# Mutations in a nanobody designed against a Bacteroides RelE/ParE family toxin

The target is a type II toxin-antitoxin system RelE/ParE family toxin from Bacteroides.

Target sequence: MVKNISYTAEFTAEFKRLKKKYRSLEDDFLQLLKSLSENPIQGNSLPLQMRKVRMGIKSKGKGTRGGARVIIRYSIVDDILRFIYIYDKSEMGNVSTDFLSAILKEVDN

Starting nanobody (numbered sequentially along the chain): DVQLQASGGGSVQAGGSLRLSCVASQNIAPLKSIGWYRQVPGSQRERVALIKKSTIEYAGSVEGRFTISRDNAKNSIYLQMNNLKPEDSAVYYCRAKKKPAYWGQGTQVTVSS

Folding the sequences together gives this model.
Amino acid sequence: MVKNISYTAEFTAEFKRLKKKYRSLEDDFLQLLKSLSENPIQGNSLPLQMRKVRMGIKSKGKGTRGGARVIIRYSIVDDILRFIYIYDKSEMGNVSTDFLSAILKEVDN
Amino acid sequence: DVQLQASGGGSVQAGGSLRLSCVASQNIAPLKSIGWYRQVPGSQRERVALIKKSTIEYAGSVEGRFTISRDNAKNSIYLQMNNLKPEDSAVYYCRAKKKPAYWGQGTQVTVSS
Repeated sequence: MVKNISYTAEFTAEFKRLKKKYRSLEDDFLQLLKSLSENPIQGNSLPLQMRKVRMGIKSKGKGTRGGARVIIRYSIVDDILRFIYIYDKSEMGNVSTDFLSAILKEVDN
Repeated sequence: DVQLQASGGGSVQAGGSLRLSCVASQNIAPLKSIGWYRQVPGSQRERVALIKKSTIEYAGSVEGRFTISRDNAKNSIYLQMNNLKPEDSAVYYCRAKKKPAYWGQGTQVTVSS
């Protein structure tokens, strides 16, 4: 289990918005959080030690295209799992490295 | 100096919930770091939840069960504690700033199995 878990302001804002859209989102995220807390090295690698992890959204209806994508960063030295951003695959195909880099500039540690 | 008044502790059975409050003597909007620590007798205080400038952090042991929040208009921070476990029993302290640290007086949380 990781020692510390951190959420960016950008992740928190987008999560709150998606929670209103998908009633299952909080439960779906808790399942992912448990998995990542046990093994934070999952998903596809991105620059700057980030990773992109898939998350299903149970309350998405028929015709919904994929679930969400969750961008994380794990620091082995500090044993900190950071949630950088989340997005709905149906609303956005991908997220730019420049956007994610801007978020990381605002992180204190 | 920032004075901090913690409240909301009590006794609950395992699986129960409590909400802790901490009221500051001055405007908390400009504070860069504010949050909750807890301590059992004989141990060091441990970080539970912290609001920083651009992040919110939790100890892994409480993540998914505890939620920190703040209300700048009321100069307050809160800790919503759900699905409480006996190992959450401790004195909970709110803390402001990094140096020097300003601490509340603490509020006892006791969770019985």

All structures and binding effects described here are computed, not measured.

## 1. S54→L

In the starting design, the initial reference, CDR2 residue S54 hydrogen-bonds to the backbones of target A9 and E106 and rests against E106. With S54→L, predicted binding is much weaker. The candidate has no reliable binding pose, perhaps because a bulky hydrocarbon suits this polar spot poorly.

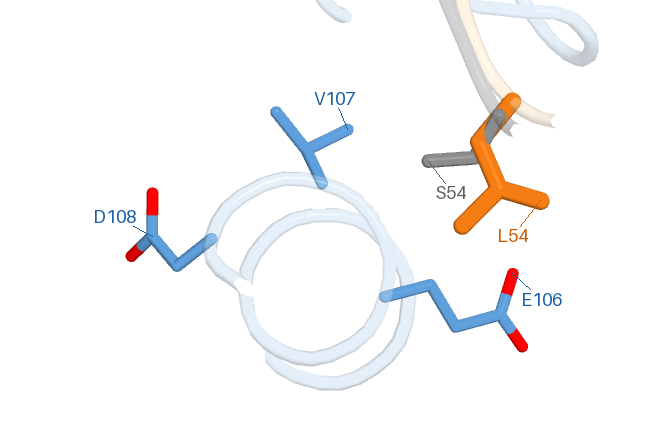
S54→L near target E106, V107 and D108, with the old side chain gray, the new one orange and target residues blue. The close-ups each come from a single predicted structure, whose polar contacts are dashed; the text counts only contacts that most of the models share.

## 2. K52→V

K52→V alters a CDR2 lysine that only grazes target loop residue N109. The result is a large predicted loss. No dependable pose emerges, which so slight a contact does not explain.

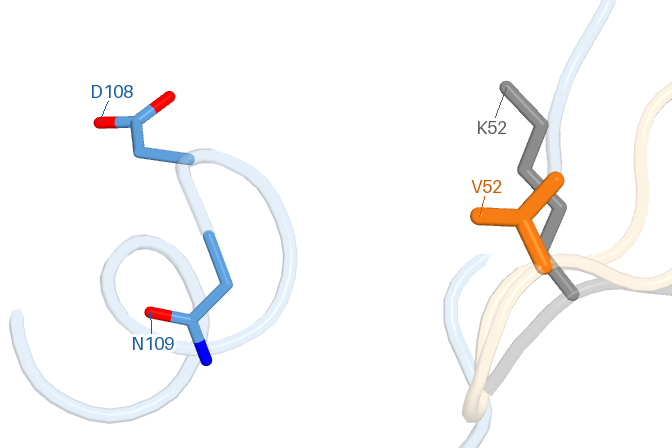
K52→V beside target D108 and N109.

## 3. T55→V

CDR2 residue T55 lies against target Y7 and V107, and T55→V exchanges its hydroxyl for a methyl group. Predicted binding is weaker, and the nanobody's placement becomes uncertain. Since the two side chains are similar in shape, polarity probably matters here.

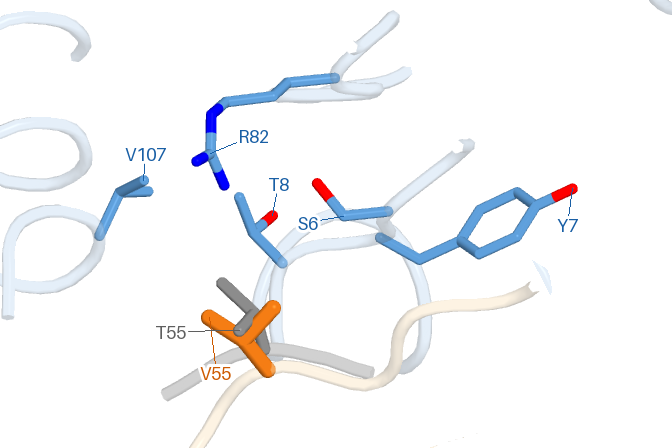
T55→V with target S6, Y7, T8, R82 and V107.

## 4. Y58→L

Y58→L removes a CDR2 ring that packs against target Y7, at a position whose backbone pairs with target I5. A predicted loss follows. L58 keeps both contacts, but binder E57 loses its salt bridge to target R82. Leucine may support this stretch of the binder less well than a flat aromatic ring.

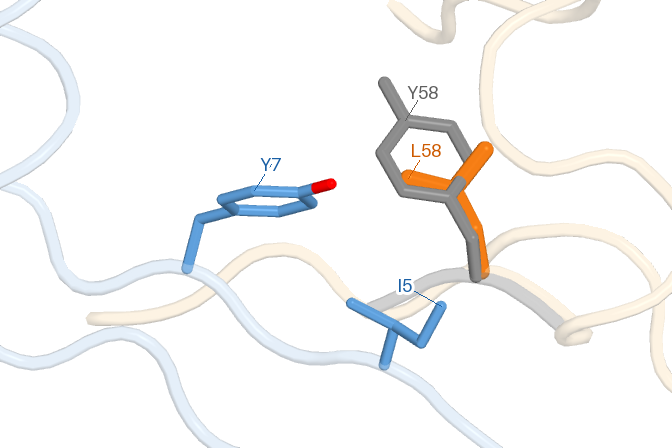
Y58→L next to target I5 and Y7.

## 5. T55→Y/E57→G

T55→Y/E57→G enlarges the residue touching target Y7 and V107 and strips away the CDR2 glutamate that contacts target S6 and R82. Predicted binding falls sharply, with no credible pose. Crowding by tyrosine, the missing salt bridge and glycine's flexibility could each contribute.

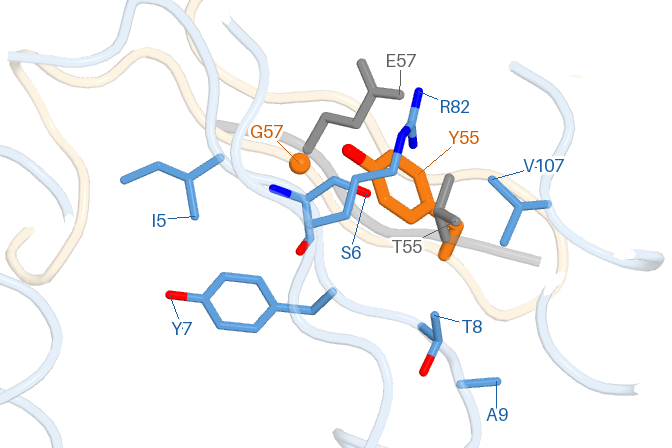
T55→Y/E57→G overlaid on the reference pose, with target I5 to A9, R82 and V107.

## 6. I56→D

I56, in CDR2, pairs with target Y7 through backbone hydrogen bonding alone. I56→D weakens predicted binding and leaves the pose unresolved. Aspartate favors an extended strand less than β-branched isoleucine does, so the side chain may matter by shaping the backbone.

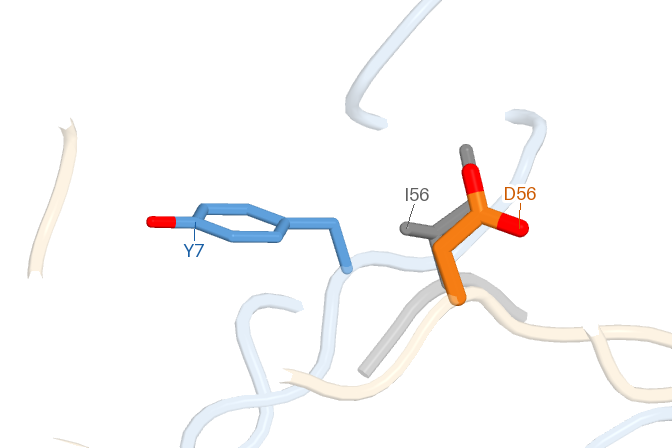
I56→D near target Y7.

## 7. S54→T

S54→T adds a methyl group to the serine that contacts target A9 and E106. Predicted binding is essentially unchanged, so the starting design remains the reference. T54 reproduces both hydrogen bonds and the packing on E106, suggesting room for a slightly larger polar residue.

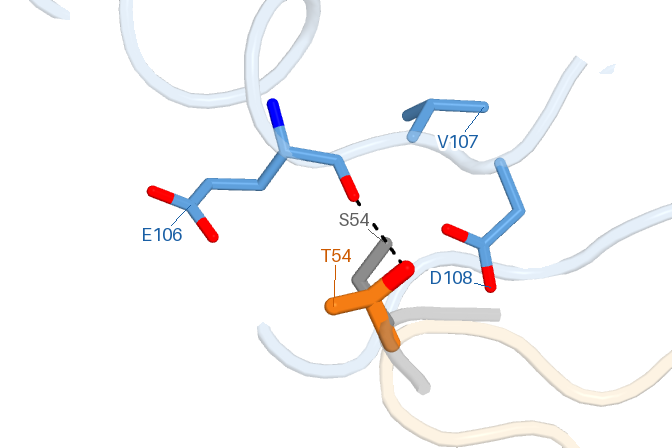
S54→T with target E106, V107 and D108.

## 8. T55→E

T55→E puts a longer, negatively charged side chain where threonine touches target Y7 and V107. Predicted binding is stronger, and this candidate becomes the reference.

E55 hydrogen-bonds to target S6 and forms a salt bridge with target R82. Binder E57 gives up its own bridge to R82 and now packs against target N4 as well as S6. Position 55 may be the better place from which to reach the arginine, since one glutamate can engage both R82 and the neighboring serine.

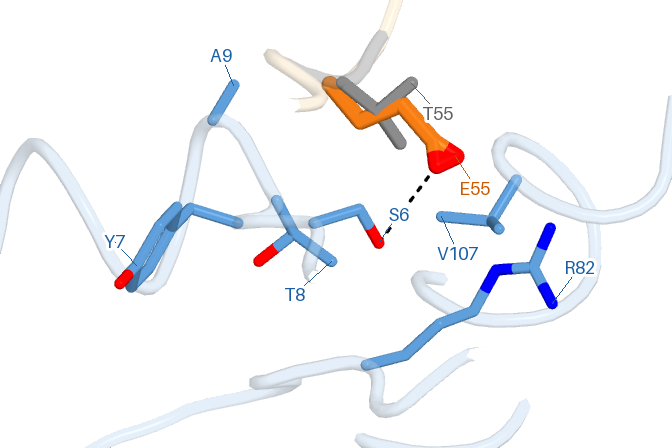
T55→E with target S6 to A9, R82 and V107.

## 9. S54→T/Y58→R

In the new reference, S54 bonds to the backbone of target A9 and leans on E106, while Y58 contacts target I5 and Y7. Combining S54→T/Y58→R gives a predicted loss.

T54 adds a hydrogen bond to the E106 backbone, and binder E55 gains contact with target V107. R58 keeps its backbone pairing but no longer packs against Y7. Because S54→T was neutral in the starting design, the missing ring is the likelier cause.

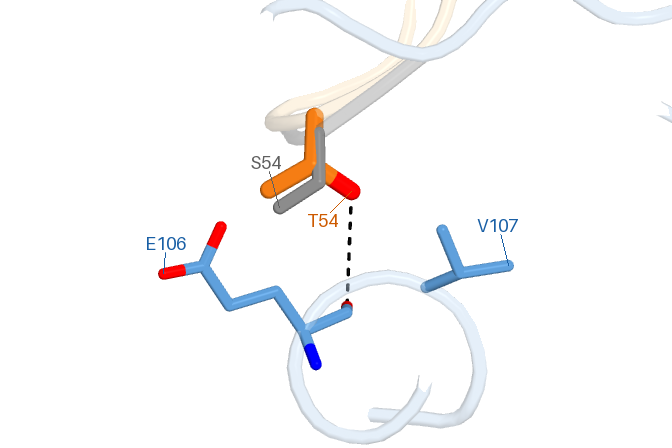
S54→T beside target E106 and V107.

## 10. S54→T/E55→D

S54→T/E55→D enlarges the residue at target A9 and E106 and shortens the acid that engages target S6 and R82. Predicted binding is weaker.

T54 retains serine's contacts, and binder R47 gains a hydrogen bond to target N4. D55 still forms the salt bridge with R82 but misses S6. Glutamate's extra methylene may be needed to reach both partners, although the shortening is not tested alone.

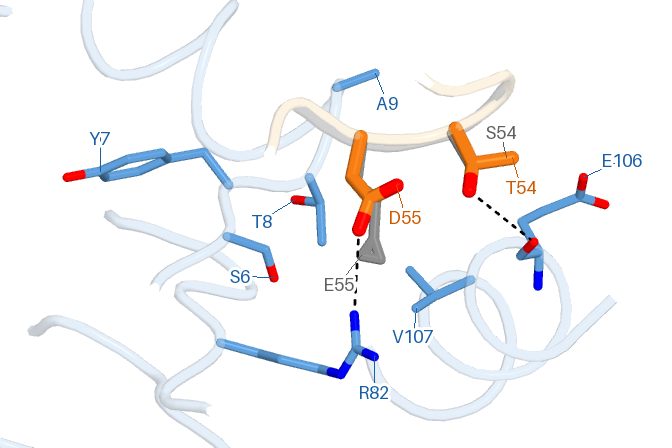
S54→T/E55→D with target S6 to A9, R82, E106 and V107.

## 11. I56→V/Y58→D

I56→V/Y58→D changes the residues whose backbones pair with target Y7 and I5, respectively, and replaces the ring lying against Y7. The predicted loss is large, and no trustworthy pose is found. Valine is a conservative substitute, so trading the ring for a small acid is the more plausible cause, though the two effects cannot be separated.

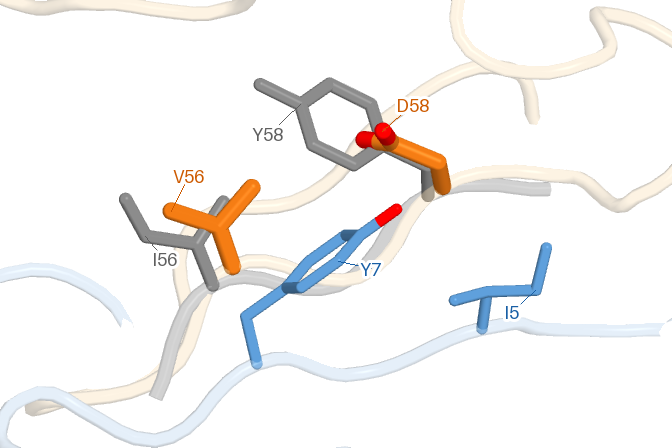
I56→V/Y58→D near target I5 and Y7.

## 12. E55→S/E57→R

E55 engages target S6 and R82, and E57 rests on target N4 and S6. With E55→S/E57→R, predicted binding is far weaker and the pose is ill-defined. Together the mutations remove both acids near R82 and introduce a positive charge, which probably turns local attraction into repulsion.

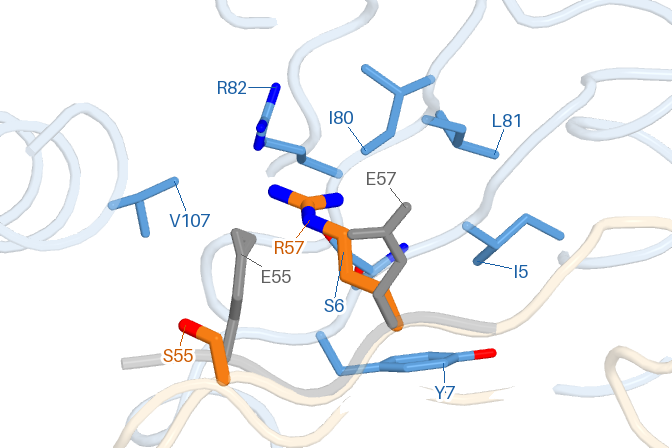
E55→S/E57→R overlaid on the reference pose, with target I5 to Y7, I80 to R82 and V107.

## 13. S54→N

S54→N introduces an amide where serine bonds to the backbone of target A9 and touches E106. This yields a predicted gain, and the candidate, carrying N54 and E55, becomes the reference.

N54 keeps those contacts and adds a hydrogen bond to the E106 backbone. Threonine can make that bond too without a predicted gain, so the benefit may lie in the reach or geometry of the amide.

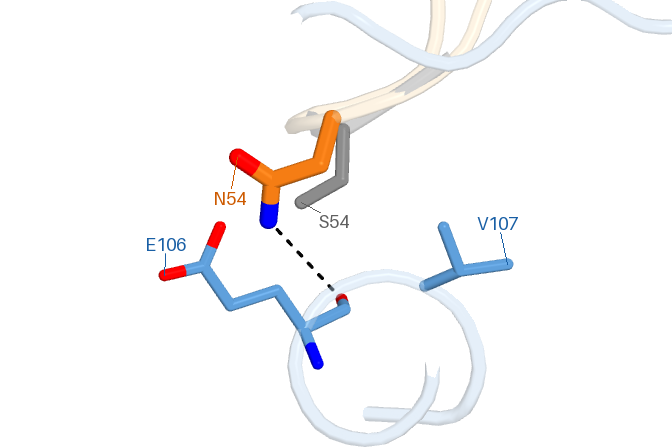
S54→N beside target E106 and V107.

## 14. I56→L/Y58→S

I56→L/Y58→S alters the residues paired with target Y7 and I5, removing the β-branch from one and the ring that touches Y7 from the other. Predicted binding drops steeply, and the candidate cannot be placed with confidence. Serine offers little surface to Y7, and leucine may hold the strand less well, so either could be responsible.

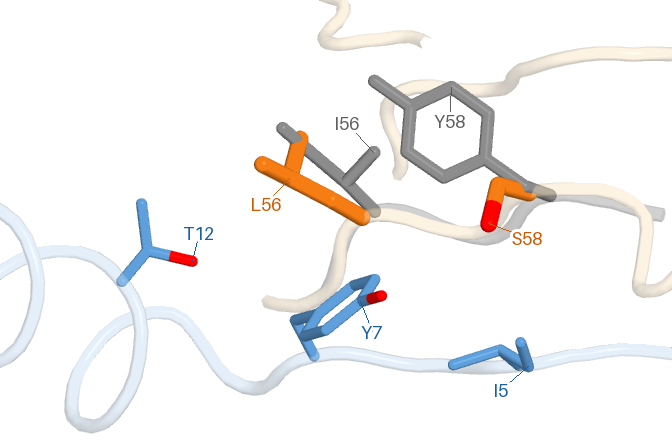
I56→L/Y58→S with target I5, Y7 and T12.

## 15. N54→D/Y58→E

N54 contacts target A9 and E106, Y58 contacts target I5 and Y7, and N54→D/Y58→E makes both acidic. A large predicted loss results, without a reliable pose. Aspartate lacks the amide's hydrogen-bond donor and may be repelled by E106, while glutamate is probably a poor substitute for the ring at Y7.

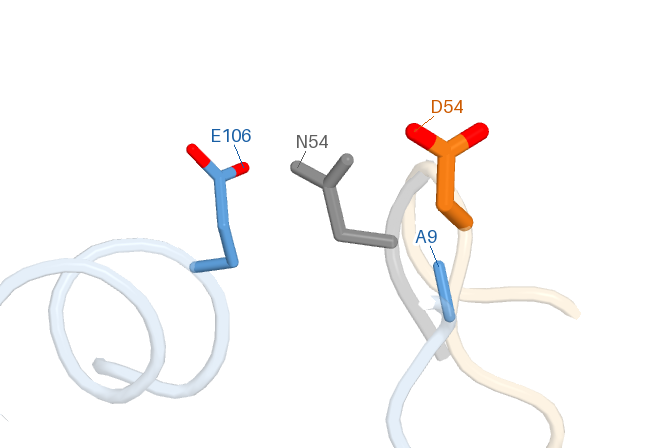
N54→D near target A9 and E106.

## 16. Y58→P

Y58→P places proline at the position that pairs with target I5 and packs against Y7. Predicted binding is much weaker, and no convincing pose remains. Proline has no backbone NH and fits poorly within a strand, so it likely disrupts the pairing as well as removing the aromatic contact.

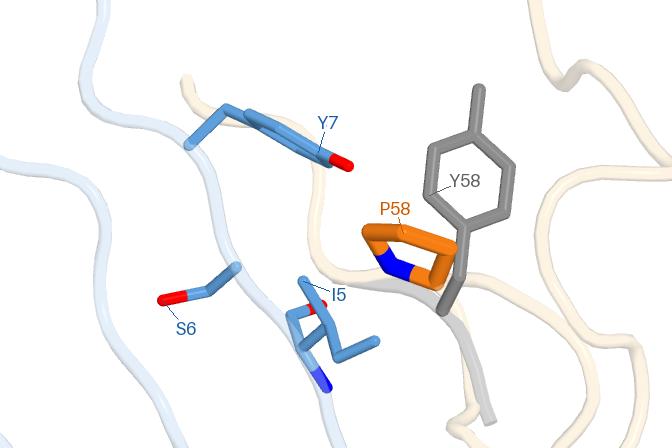
Y58→P overlaid on the reference pose, with target I5, S6 and Y7.

## 17. I56→T/A59→P

I56 pairs with the backbone of target Y7, whereas CDR2 residue A59 only brushes target K3 and N4. I56→T/A59→P strengthens predicted binding, and both mutations join N54 and E55 in the reference.

T56 and P59 make the same contacts as the residues they replace. Binder framework residue E63 loses its packing against target I5 and Y7 and its hydrogen bond to Y7, so the contacts do not account for the gain. Threonine preserves β-branching and proline may stiffen the end of the paired segment, but neither can be credited individually.

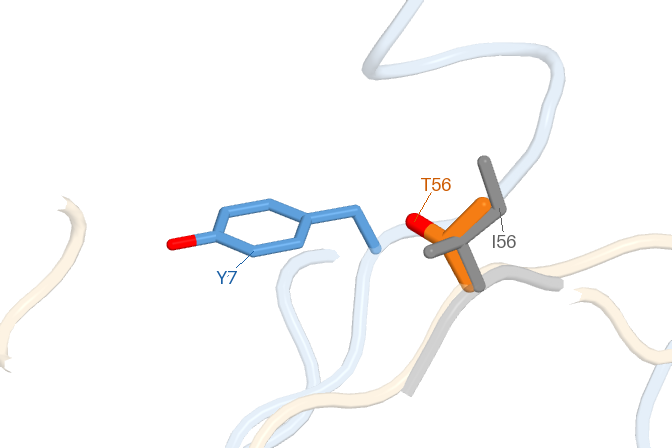
I56→T next to target Y7.

## 18. Y58→F

Y58→F deletes the hydroxyl from the ring lying against target Y7, at the position paired with target I5. Predicted binding holds steady, and the reference keeps tyrosine. F58 preserves both contacts, and binder E55 gains packing against target S6. The ring appears to be what matters, consistent with the predicted losses for every nonaromatic replacement tried.

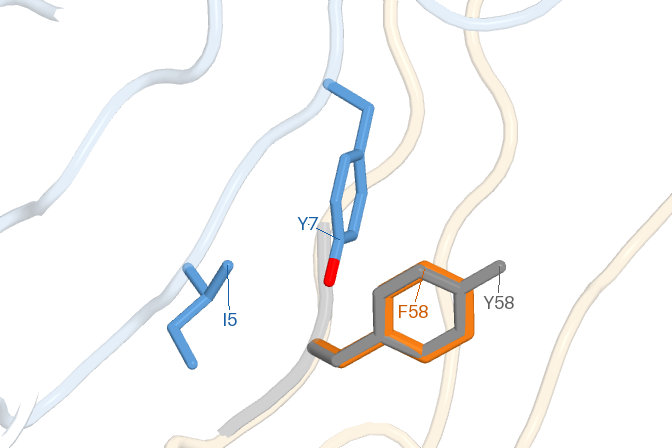
Y58→F with target I5 and Y7.

## 19. T56→N

T56→N exchanges one neutral polar residue for another at the position paired with target Y7. The outcome is a predicted loss, and T56 is retained. N56 still makes the backbone hydrogen bond, so the contacts offer no explanation. Like aspartate, asparagine lacks a β-branch and may favor the extended conformation less.

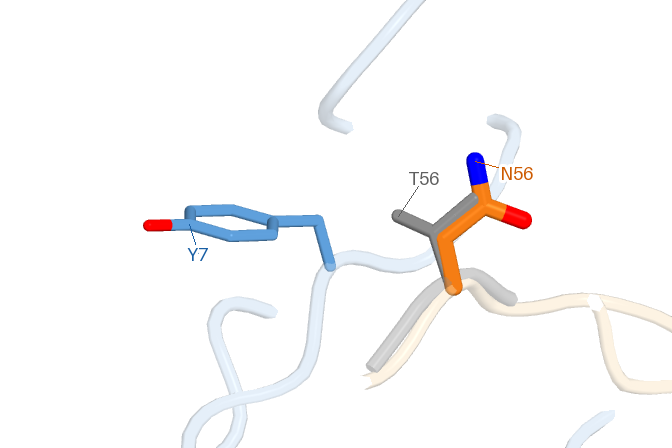
T56→N near target Y7.

## Final design

Candidate 17 is the best overall and carries S54→N/T55→E/I56→T/A59→P. Its predicted binding is far stronger than that of the starting design, and its interface is modelled with confidence. In the final model, N54 also hydrogen-bonds to the side chain of target E106, and E55 touches target V107.

Final sequence: DVQLQASGGGSVQAGGSLRLSCVASQNIAPLKSIGWYRQVPGSQRERVALIKKNETEYPGSVEGRFTISRDNAKNSIYLQMNNLKPEDSAVYYCRAKKKPAYWGQGTQVTVSS

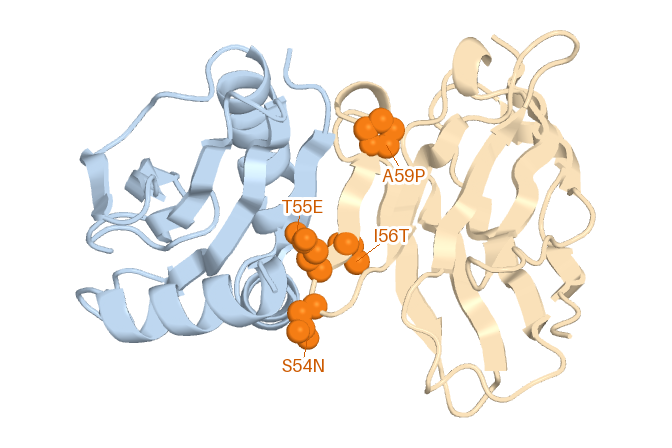
The final complex, with the target pale blue, the binder pale orange and side chains that differ from the start as orange spheres.

## What the predictions favor

The predictions favor a binder that lays an extended segment along the target's N-terminal strand. Binder positions 54, 56 and 58 in CDR2, together with framework G60, make backbone hydrogen bonds with target A9, Y7, I5 and K3, respectively.

At binder position 54, the preference is for a small, neutral, polar side chain facing target E106, with asparagine the best tried. Position 55 favors glutamate, which is long enough to engage both target S6 and R82. Position 58 calls for an aromatic ring against target Y7, and tyrosine and phenylalanine serve about equally. Position 56 appears to prefer a β-branched residue, and threonine there is favored in combination with P59. Binder E57, which rests on target N4 and S6, is worth keeping, although it is never mutated alone.

The single mutations to avoid introduce valine at binder position 52 or 55, leucine at 54, aspartate or asparagine at 56, and leucine or proline at 58. The double mutations also argue, less directly, against an acid beside target E106, against replacing the acids near target R82 with neutral or basic residues, and against any small or charged substitute for the ring that meets target Y7.